# Editing a Minibinder Against MepB

The target was the MepB protein from Neisseriaceae, or possibly one domain of it.

Target sequence: MPDSFNLFQEQFLKPLGKTTANIEREKESAEYGAVRFEMDGQTCLFRQTKHTPQKIGQFVVLWKRPAMSGEIAPFDRDDGIDKVIVLADEHPRFGVFVFPCRLLVEKDIFSEQSIGGKRAFRVYAPWVMPSAAQAKRAKIWQCAHFVELTDATQGLAQLAKVL

Starting sequence of the 90-residue minibinder: DDELEEMLKQIENPELKKEYRKLLRELKKFKRSYKKSIKKIKKIHKNGGKDDEDDEADVQMLLKDIRPSYKVQREEYLEKLEKILEKDQQ

Predicted complex (target, then binder):
């Protein structure tokens, strides 16, 4: 298991009493700590961001390969994914975005009926200050779904409300 | 490609020739699928905004992440095709 997922599971999911099952690494996105798992009957994807020093925000891939020899594609509304959890860090601060499926469809990150969607996108944690208008708008809706975990006691209380 | 087609013509065993032709068609489909993925990545990321440098950097990041998977899958096809040639020479 990726170190970031193990940390998230041990320090946050277990203390919250979350039941996890069917934990699978996603080998093609392994550099992003990619894991698929079930949590309390919900199907979740886990990702860790990649830092990009030349560009503000942090990068995450979110794609599938439906057929072995086929194209990569965005995840779709009907793929059965309930949440995508994205861990972002900038020492000493870190936290997770908890994006429900309907939000990702609304924001054209998940496809709908195989139309639209993205294979990767940038996230902007509260401590990131983008100047471009599109990035500022993205930060607003993304941070509405962000839980800072730097203080474990406060982080656990907030995370319990969104998981 | 031209070389793989030339090897196909040289296969003597009819069943091995049929198997080789099927795998060669699958390899060609895989190459087209990769090209389509590249085009879709570039189109979708550019349509998202007016910040050309930001879009290009994101495209390169994604391409860097999928390129190794493509190379591995392509080599698997080439190994299967080579094994058919080895069987025909036995």
């Amino acid at each position: 298991m990726p170190d970031s997922f193990n940390l998230f599971q041990e320090q946050f999911l277990k203390p919250l009493g979350k039941t996890t099952a069917n934990i699978e690494r996603e080998k093609e996105s392994a550099e992003y700590g990619a894991v698929r798992f079930e949590m309390d009957g919900q199907t979740c994807l886990f990702r860790q961001t990649k830092h990009t020093p030349q560009k503000i925000g942090q990068f995450v891939v979110l794609w599938k390969r439906p057929a072995m020899s086929g194209e990569i594609a965005p995840f779709d509304r009907d793929d059965g994914i309930d949440k995508v959890i994205v861990l972002a860090d900038e020492h000493p601060r870190f936290g997770v975005f908890v994006f429900p499926c309907r939000l990702l469809v609304e924001k054209d990150i998940f496809s709908e009926q195989s139309i639209g969607g993205k294979r990767a996108f940038r996230v902007y944690a509260p401590w990131v200050m983008p100047s471009a208008a599109q990035a500022k708008r993205a930060k607003i809706w993304q941070c509405a779904h962000f839980v800072e975990l730097t203080d474990a006691t406060q982080g656990l209380a907030q995370l319990a409300k969104v998981l | 490609d031209d070389e793989l087609e030339e090897m196909l013509k040289q296969i003597e065993n009819p069943e091995l020739k049929k198997e080789y032709r099927k795998l060669l068609r699958e390899l060609k489909k895989f190459k087209r699928s990769y090209k389509k993925s590249i085009k879709k990545i570039k189109k979708i990321h550019k349509n998202g905004g007016k910040d050309d440098e930001d879009d290009e950097a994101d495209v390169q990041m994604l391409l860097k992440d999928i390129r190794p998977s493509y190379k591995v899958q392509r080599e698997e096809y080439l190994e299967k095709l080579e094994k058919i040639l080895e069987k025909d020479q036995q």

The site on the target consisted of the strand residues F59, V61, A120 and R122 and the loops around them. One loop carried K27, E28, S29, E31 and Y32, another carried K50, T52 and K55, and a longer stretch ran from W63 to I72. R119 lay just before the strand bearing A120.

Every structure and outcome described here was predicted by computer, and none was measured in an experiment. Each mutant was made from the best design so far and compared with it, and all edited positions belong to the binder.

## Helix 2 and the loop around target E71

The first mutant combined F to M at position 30, S to Q at position 37, D to E at position 58 and Q to P at position 73. It underperformed the starting design in silico. Neither could be placed reliably on the target, so contacts offered no explanation, although proline may have disturbed helix 3.

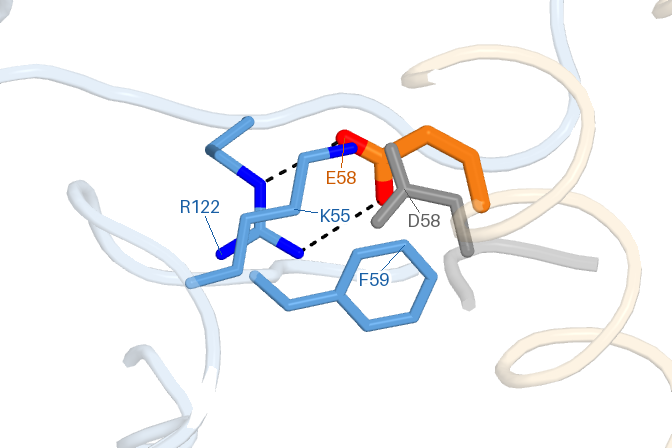
D to E at position 58, with the old side chain in gray, the new one in orange and target K55, F59 and R122 in blue. Throughout, dashed lines are the polar contacts of just the one model drawn; the discussion ignores those that don't recur across predictions.

A lone edit, K to R at position 40, was expected to enhance affinity and was carried forward. The binder now took a defined position, with its R40 forming a salt bridge to target E71 despite the positive charge of target R119 nearby. Arginine's broad guanidinium group may have engaged the carboxylate better than lysine's amine could.

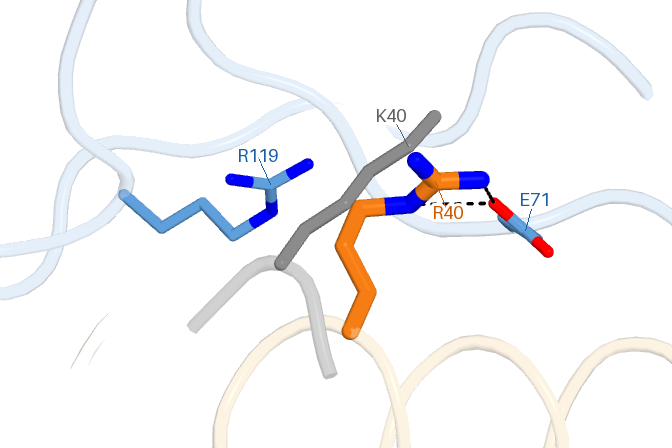
K to R at position 40, beside target E71 and R119.

## The binder's acidic residues and target K50, K55 and R122

The next mutant carried K to Y at position 29, F to Q at position 30, S to K at position 33 and D to N at position 65. It underperformed heavily in silico and lost its defined placement. Binder S33 had hydrogen-bonded to the backbone of target S69 and G70, while binder D65 had formed a salt bridge with target K50. Crowding the loop or removing that charge could each have contributed.

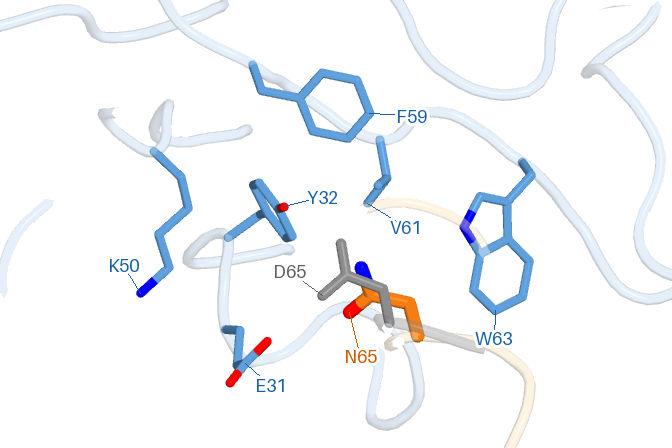
D to N at position 65, among target E31, Y32, K50 and V61.

D to S at position 52 was expected to reduce affinity. Binder D52 had only grazed target Q134 and A135, yet the mutant's placement became uncertain. Such faint contacts did not explain the result.

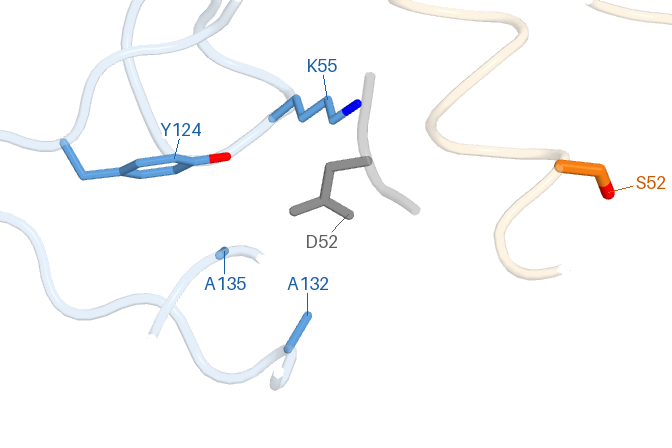
D to S at position 52, overlaid on the earlier design's pose near target K55, Y124, A132 and A135.

Together, F to L at position 30, E to K at position 53, D to E at position 65 and K to L at position 80 left predicted affinity about the same, and were not kept. Binder L30 gave up the contacts with target R65 and S69, and positions 53 and 80 lost only marginal ones. Binder E65 stayed against target Y32, but without the hydrogen bond to it or the salt bridge to target K50. Those bonds were apparently dispensable in this combination.

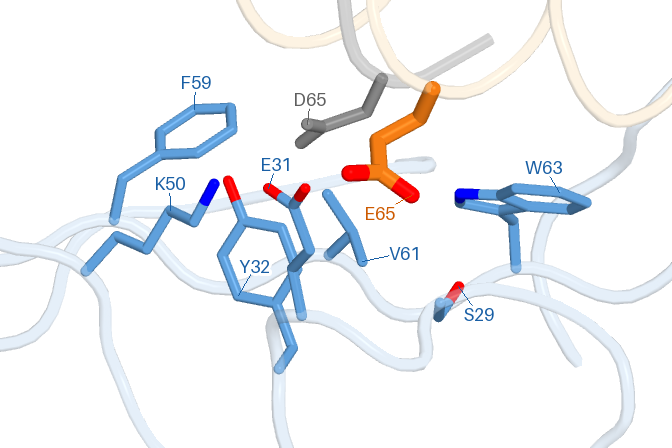
D to E at position 65, with target E31, Y32, K50 and W63.

Pairing D to E at position 58 with D to V at position 65 was expected to reduce affinity sharply. Binder D58 had rested against target F59 and formed salt bridges with target K55 and R122, whereas the mutant had no dependable placement. A longer acid may have fitted poorly between those charges, or valine may have been unsuited to the polar neighbors of position 65.

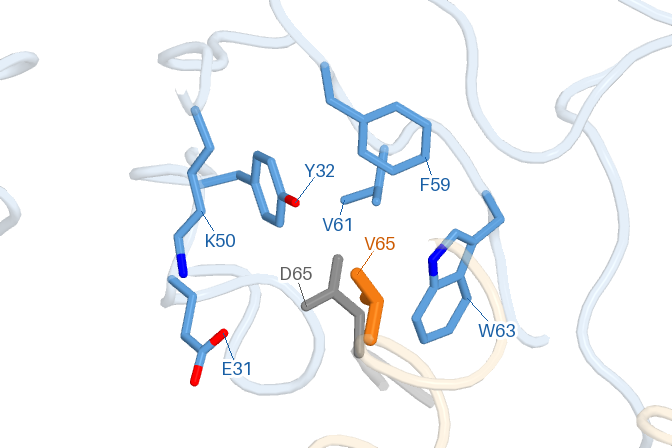
D to V at position 65, with target E31, Y32, K50 and V61.

## The faces of helices 2 and 3

Another mutant joined K to Y at position 29, K to Y at position 36, D to S at position 51 and Y to M at position 77. It underperformed by a wide margin in silico, with no clear binding mode. Binder K29 had touched target S69, binder K36 had lain against target E71, and binder Y77 had hydrogen-bonded to the backbone of target S69. Losing the charge at 36 or the hydroxyl at 77 may have loosened the hold on this loop.

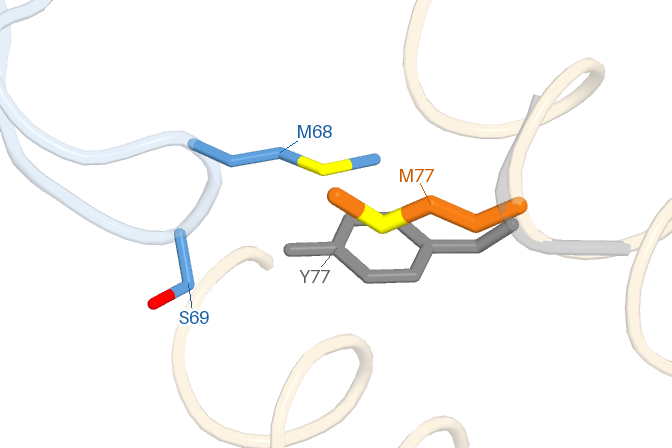
Y to M at position 77, overlaid on the earlier design's pose beside target M68 and S69.

I to D at position 41, D to L at position 58, I to W at position 66 and S to M at position 69 were jointly expected to reduce affinity greatly. No reliable complex emerged. Leucine could not keep the salt bridges of binder D58, nor was methionine likely to keep the hydrogen bonds from binder S69 to target E28 and R65. The two isoleucines had touched target R119 and I72, respectively, so any of the edits could have contributed.

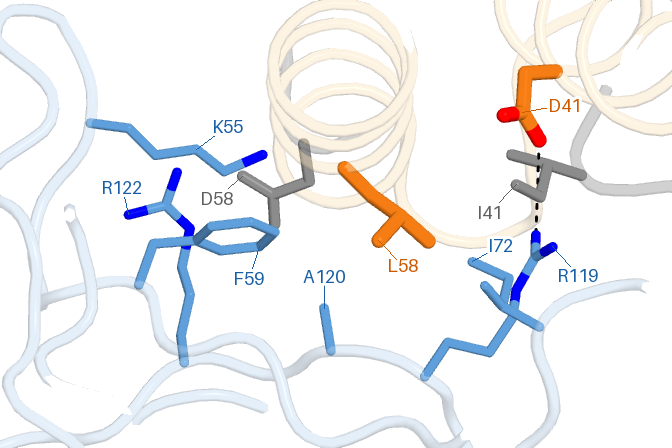
D to L at position 58 and I to D at position 41, with target K55, F59, R119 and R122.

With K to Y at position 29 and M to Y at position 61, the binder underperformed in silico and its position became uncertain. Binder M61 had nestled among target K50, T52 and F59, where a flexible chain may fit more easily than a rigid ring. Its effect could not be separated from that of position 29.

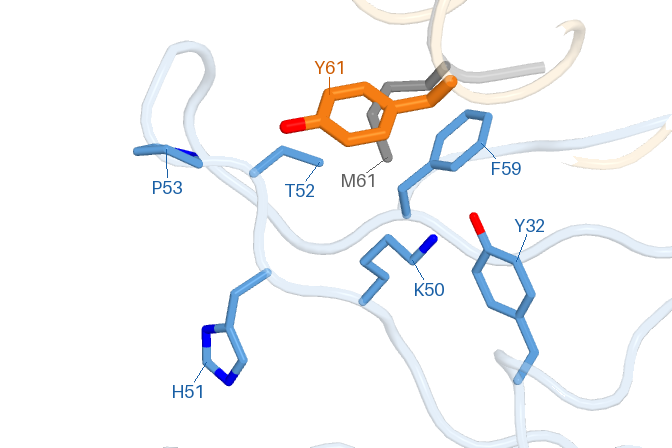
M to Y at position 61, among target K50, T52 and F59.

F to R at position 30 with D to E at position 55 performed about as well in silico as the best design so far, and was not adopted. The binder shifted, and neither new side chain held a lasting contact with the target. This again suggested that the ring of binder F30 was not essential.

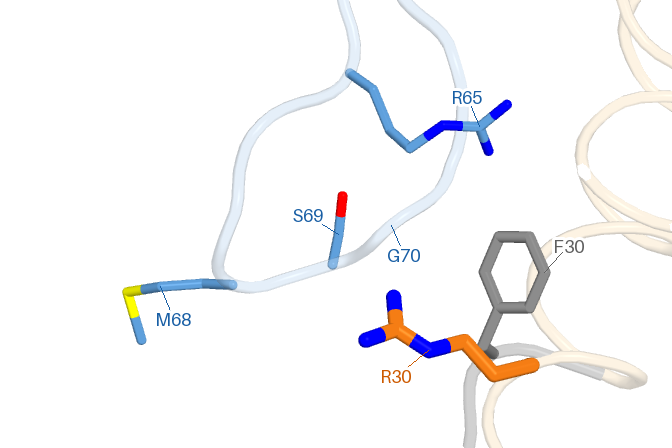
F to R at position 30, near target R65, M68, S69 and G70.

## Helix 3 opposite target W63, R119 and K27

A mutant with D to A at position 52, D to P at position 58, L to Y at position 62 and K to R at position 80 underperformed severely in silico. It could not be placed with confidence. Proline removed the acid that had paired with target K55 and R122 and may have distorted the helix. Tyrosine also added bulk where binder L62 had met target R119.

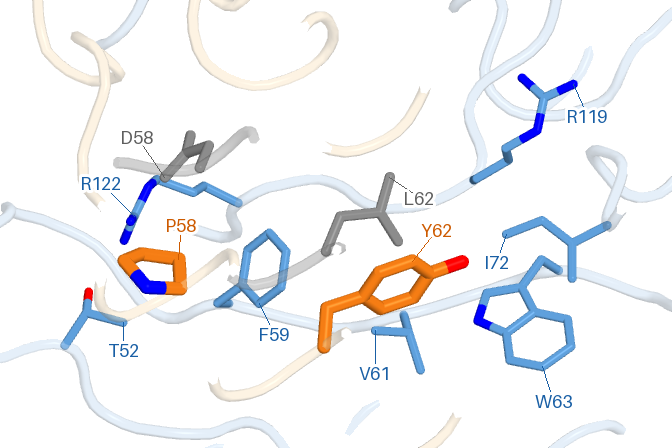
L to Y at position 62 and D to P at position 58, with target F59, W63, R119 and R122.

L to F at position 62 plus S to Y at position 69 was expected to reduce affinity substantially. Binder L62 had lain against target R119, and binder S69 against target E28 and W63. With rings at both positions the defined placement was lost, perhaps because helix 3 could no longer approach closely.

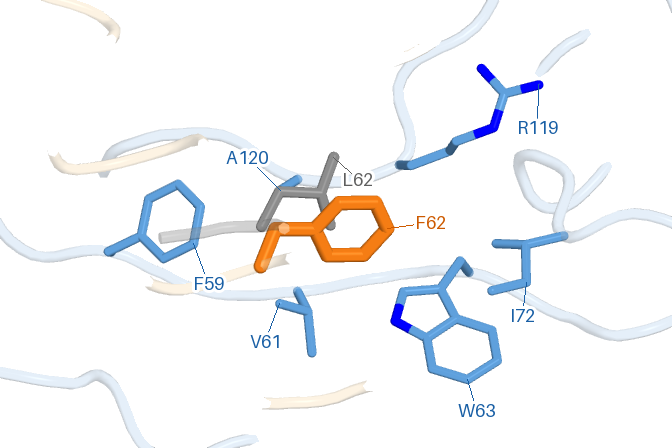
L to F at position 62, among target W63, I72, R119 and A120.

P to A at position 68 with E to D at position 76 far outperformed the best design so far in silico, and both edits were carried forward. Binder E76 had only brushed target K27, whereas the shorter D76 formed a salt bridge with it. Position 68 made no lasting target contact before or after, but replacing proline probably favored a more regular helix. Elsewhere, binder D65 switched its hydrogen bond from target Y32 to target S29 and was no longer close to the negative target E31. Neither edit was tested alone.

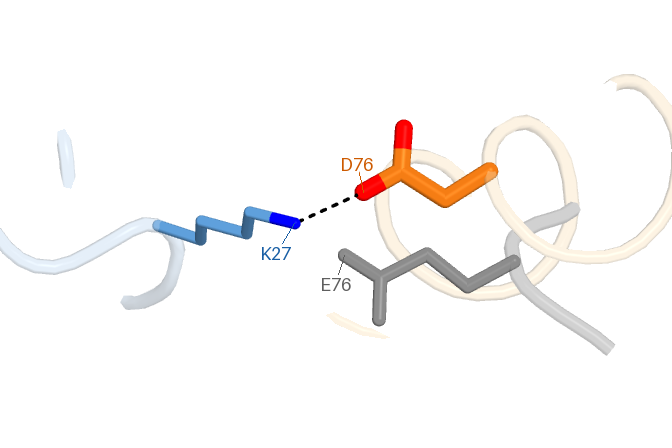
E to D at position 76, beside target K27.

## Helix 2 along target M68 to I72

K to Q at position 29 and F to A at position 30 made little difference to predicted affinity, so this mutant was set aside. Binder Q29 gained a contact with target S69, while binder A30 lost the one with target R65. These small changes may have offset each other or mattered little.

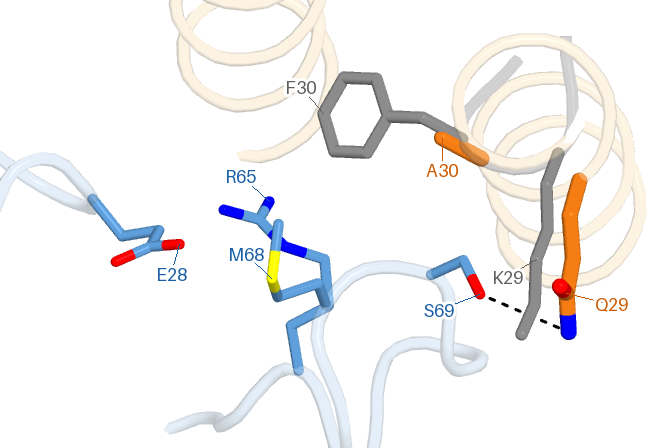
K to Q at position 29 and F to A at position 30, near target R65, M68 and S69.

F to A at position 30 then came with K to R at position 36, S to D at position 37 and I to V at position 66. This mutant was expected to enhance affinity and became the best design so far. Binder R36 added a salt bridge to target E71, which lysine had merely touched. Binder D37 kept a hydrogen bond to the backbone of target I72 despite the like charge of target E71, and binder V66 made less contact than isoleucine had. Binder A30 met target S69, and binder E26 gained hydrogen bonds to that residue. Helix 2 may thus have settled better along the loop, though no single edit could be credited.

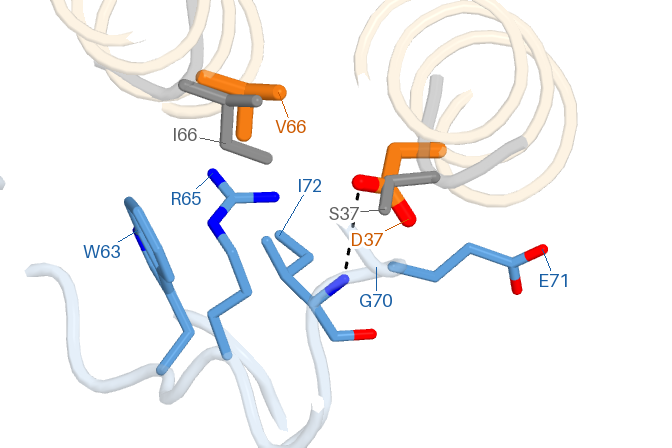
S to D at position 37 and I to V at position 66, with target W63, E71 and I72.

On its own, S to A at position 33 was roughly neutral in silico and was not retained. Alanine still sat against target G70 and E71 but lost the hydrogen bond to the backbone of target S69. Small size therefore seemed to matter more here than the hydroxyl.

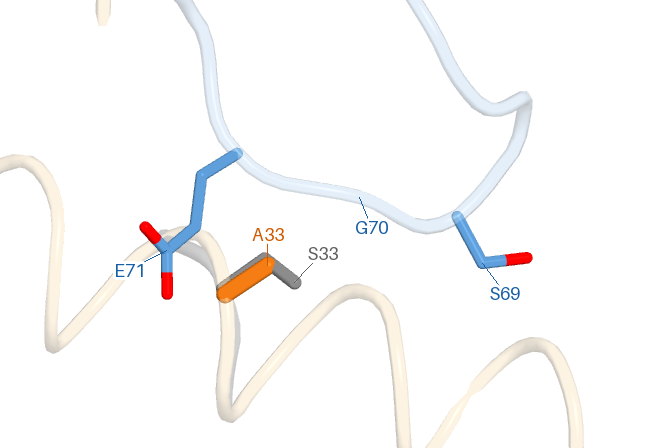
S to A at position 33, against target S69, G70 and E71.

## Helix 3 around target E28, W63 and R65

The combination of E to L at position 53, K to R at position 64, S to M at position 69 and Q to Y at position 73 strongly underperformed in silico. Contacts at binder positions 53 and 64 were unchanged. Binder M69 still touched target E28 and W63 but lost serine's hydrogen bonds, and binder Y73 bonded to target E28 in place of target R65. Binder E26 also lost its hold on target M68 and S69. The larger side chains may have disrupted the polar network around target R65.

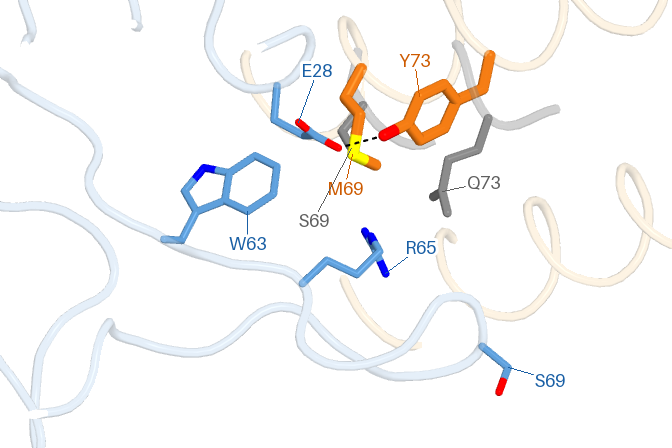
S to M at position 69 and Q to Y at position 73, with target E28, W63, R65 and S69.

D to N at position 51 with L to F at position 62 was expected to reduce affinity greatly. Position 51 had no lasting target contact in either form. Binder F62 reached target W63 and I72 and left target A120, while binder E26 and K29 lost hydrogen bonds to target S69 and M68, respectively. The ring was the likelier cause, perhaps gaining local contact at the cost of helix 2's fit.

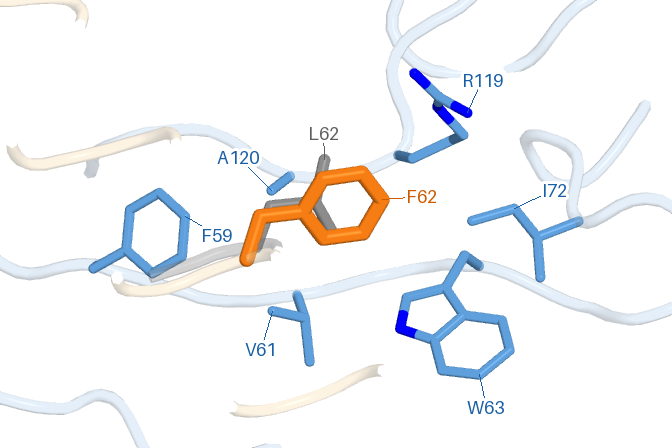
L to F at position 62, with target F59, W63, I72, R119 and A120.

## The whole interface

The best design overall carried F to A at position 30, K to R at position 36, S to D at position 37, K to R at position 40, I to V at position 66, P to A at position 68 and E to D at position 76. It far outperformed the starting design in silico, and its interface was predicted with confidence.

Final sequence: DDELEEMLKQIENPELKKEYRKLLRELKKAKRSYKRDIKRIKKIHKNGGKDDEDDEADVQMLLKDVRASYKVQREDYLEKLEKILEKDQQ

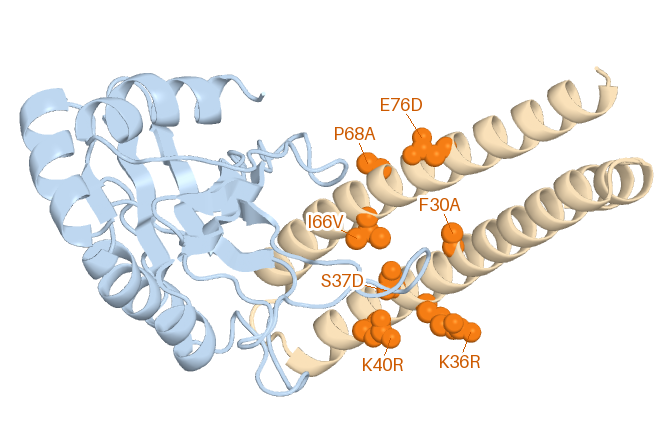
The whole final complex, with the target in pale blue, the binder in pale orange and side chains that differ from the start as orange spheres.

The predictions favored a binder that held this site with two helices. On helix 2, they favored arginine facing target E71, shown directly at position 40 and in combination at position 36. A small residue suited position 33, and position 30 needed no aromatic ring. Binder E26, K29 and D37 supplied hydrogen bonds along the same target loop.

On helix 3, the favored pattern was aspartate at 58 between target K55 and R122, methionine at 61 against target F59, and leucine at 62 against target R119 and A120. It continued with an acid at 65 near target S29 and Y32, serine at 69 bonding to target E28 and R65, and glutamine at 73 also bonding to target R65. Alanine at 68 and aspartate at 76 were favored as a pair, although the salt bridge to target K27 was not among the final contacts.

The predictions disfavored mutants with proline in helix 3, aromatic rings at 61 or 62, bulky residues at 69, any tested replacement of binder D58, or an uncharged residue at 52 or 65. Most of these edits came in combination, so they mark likely risks whose individual costs remain uncertain.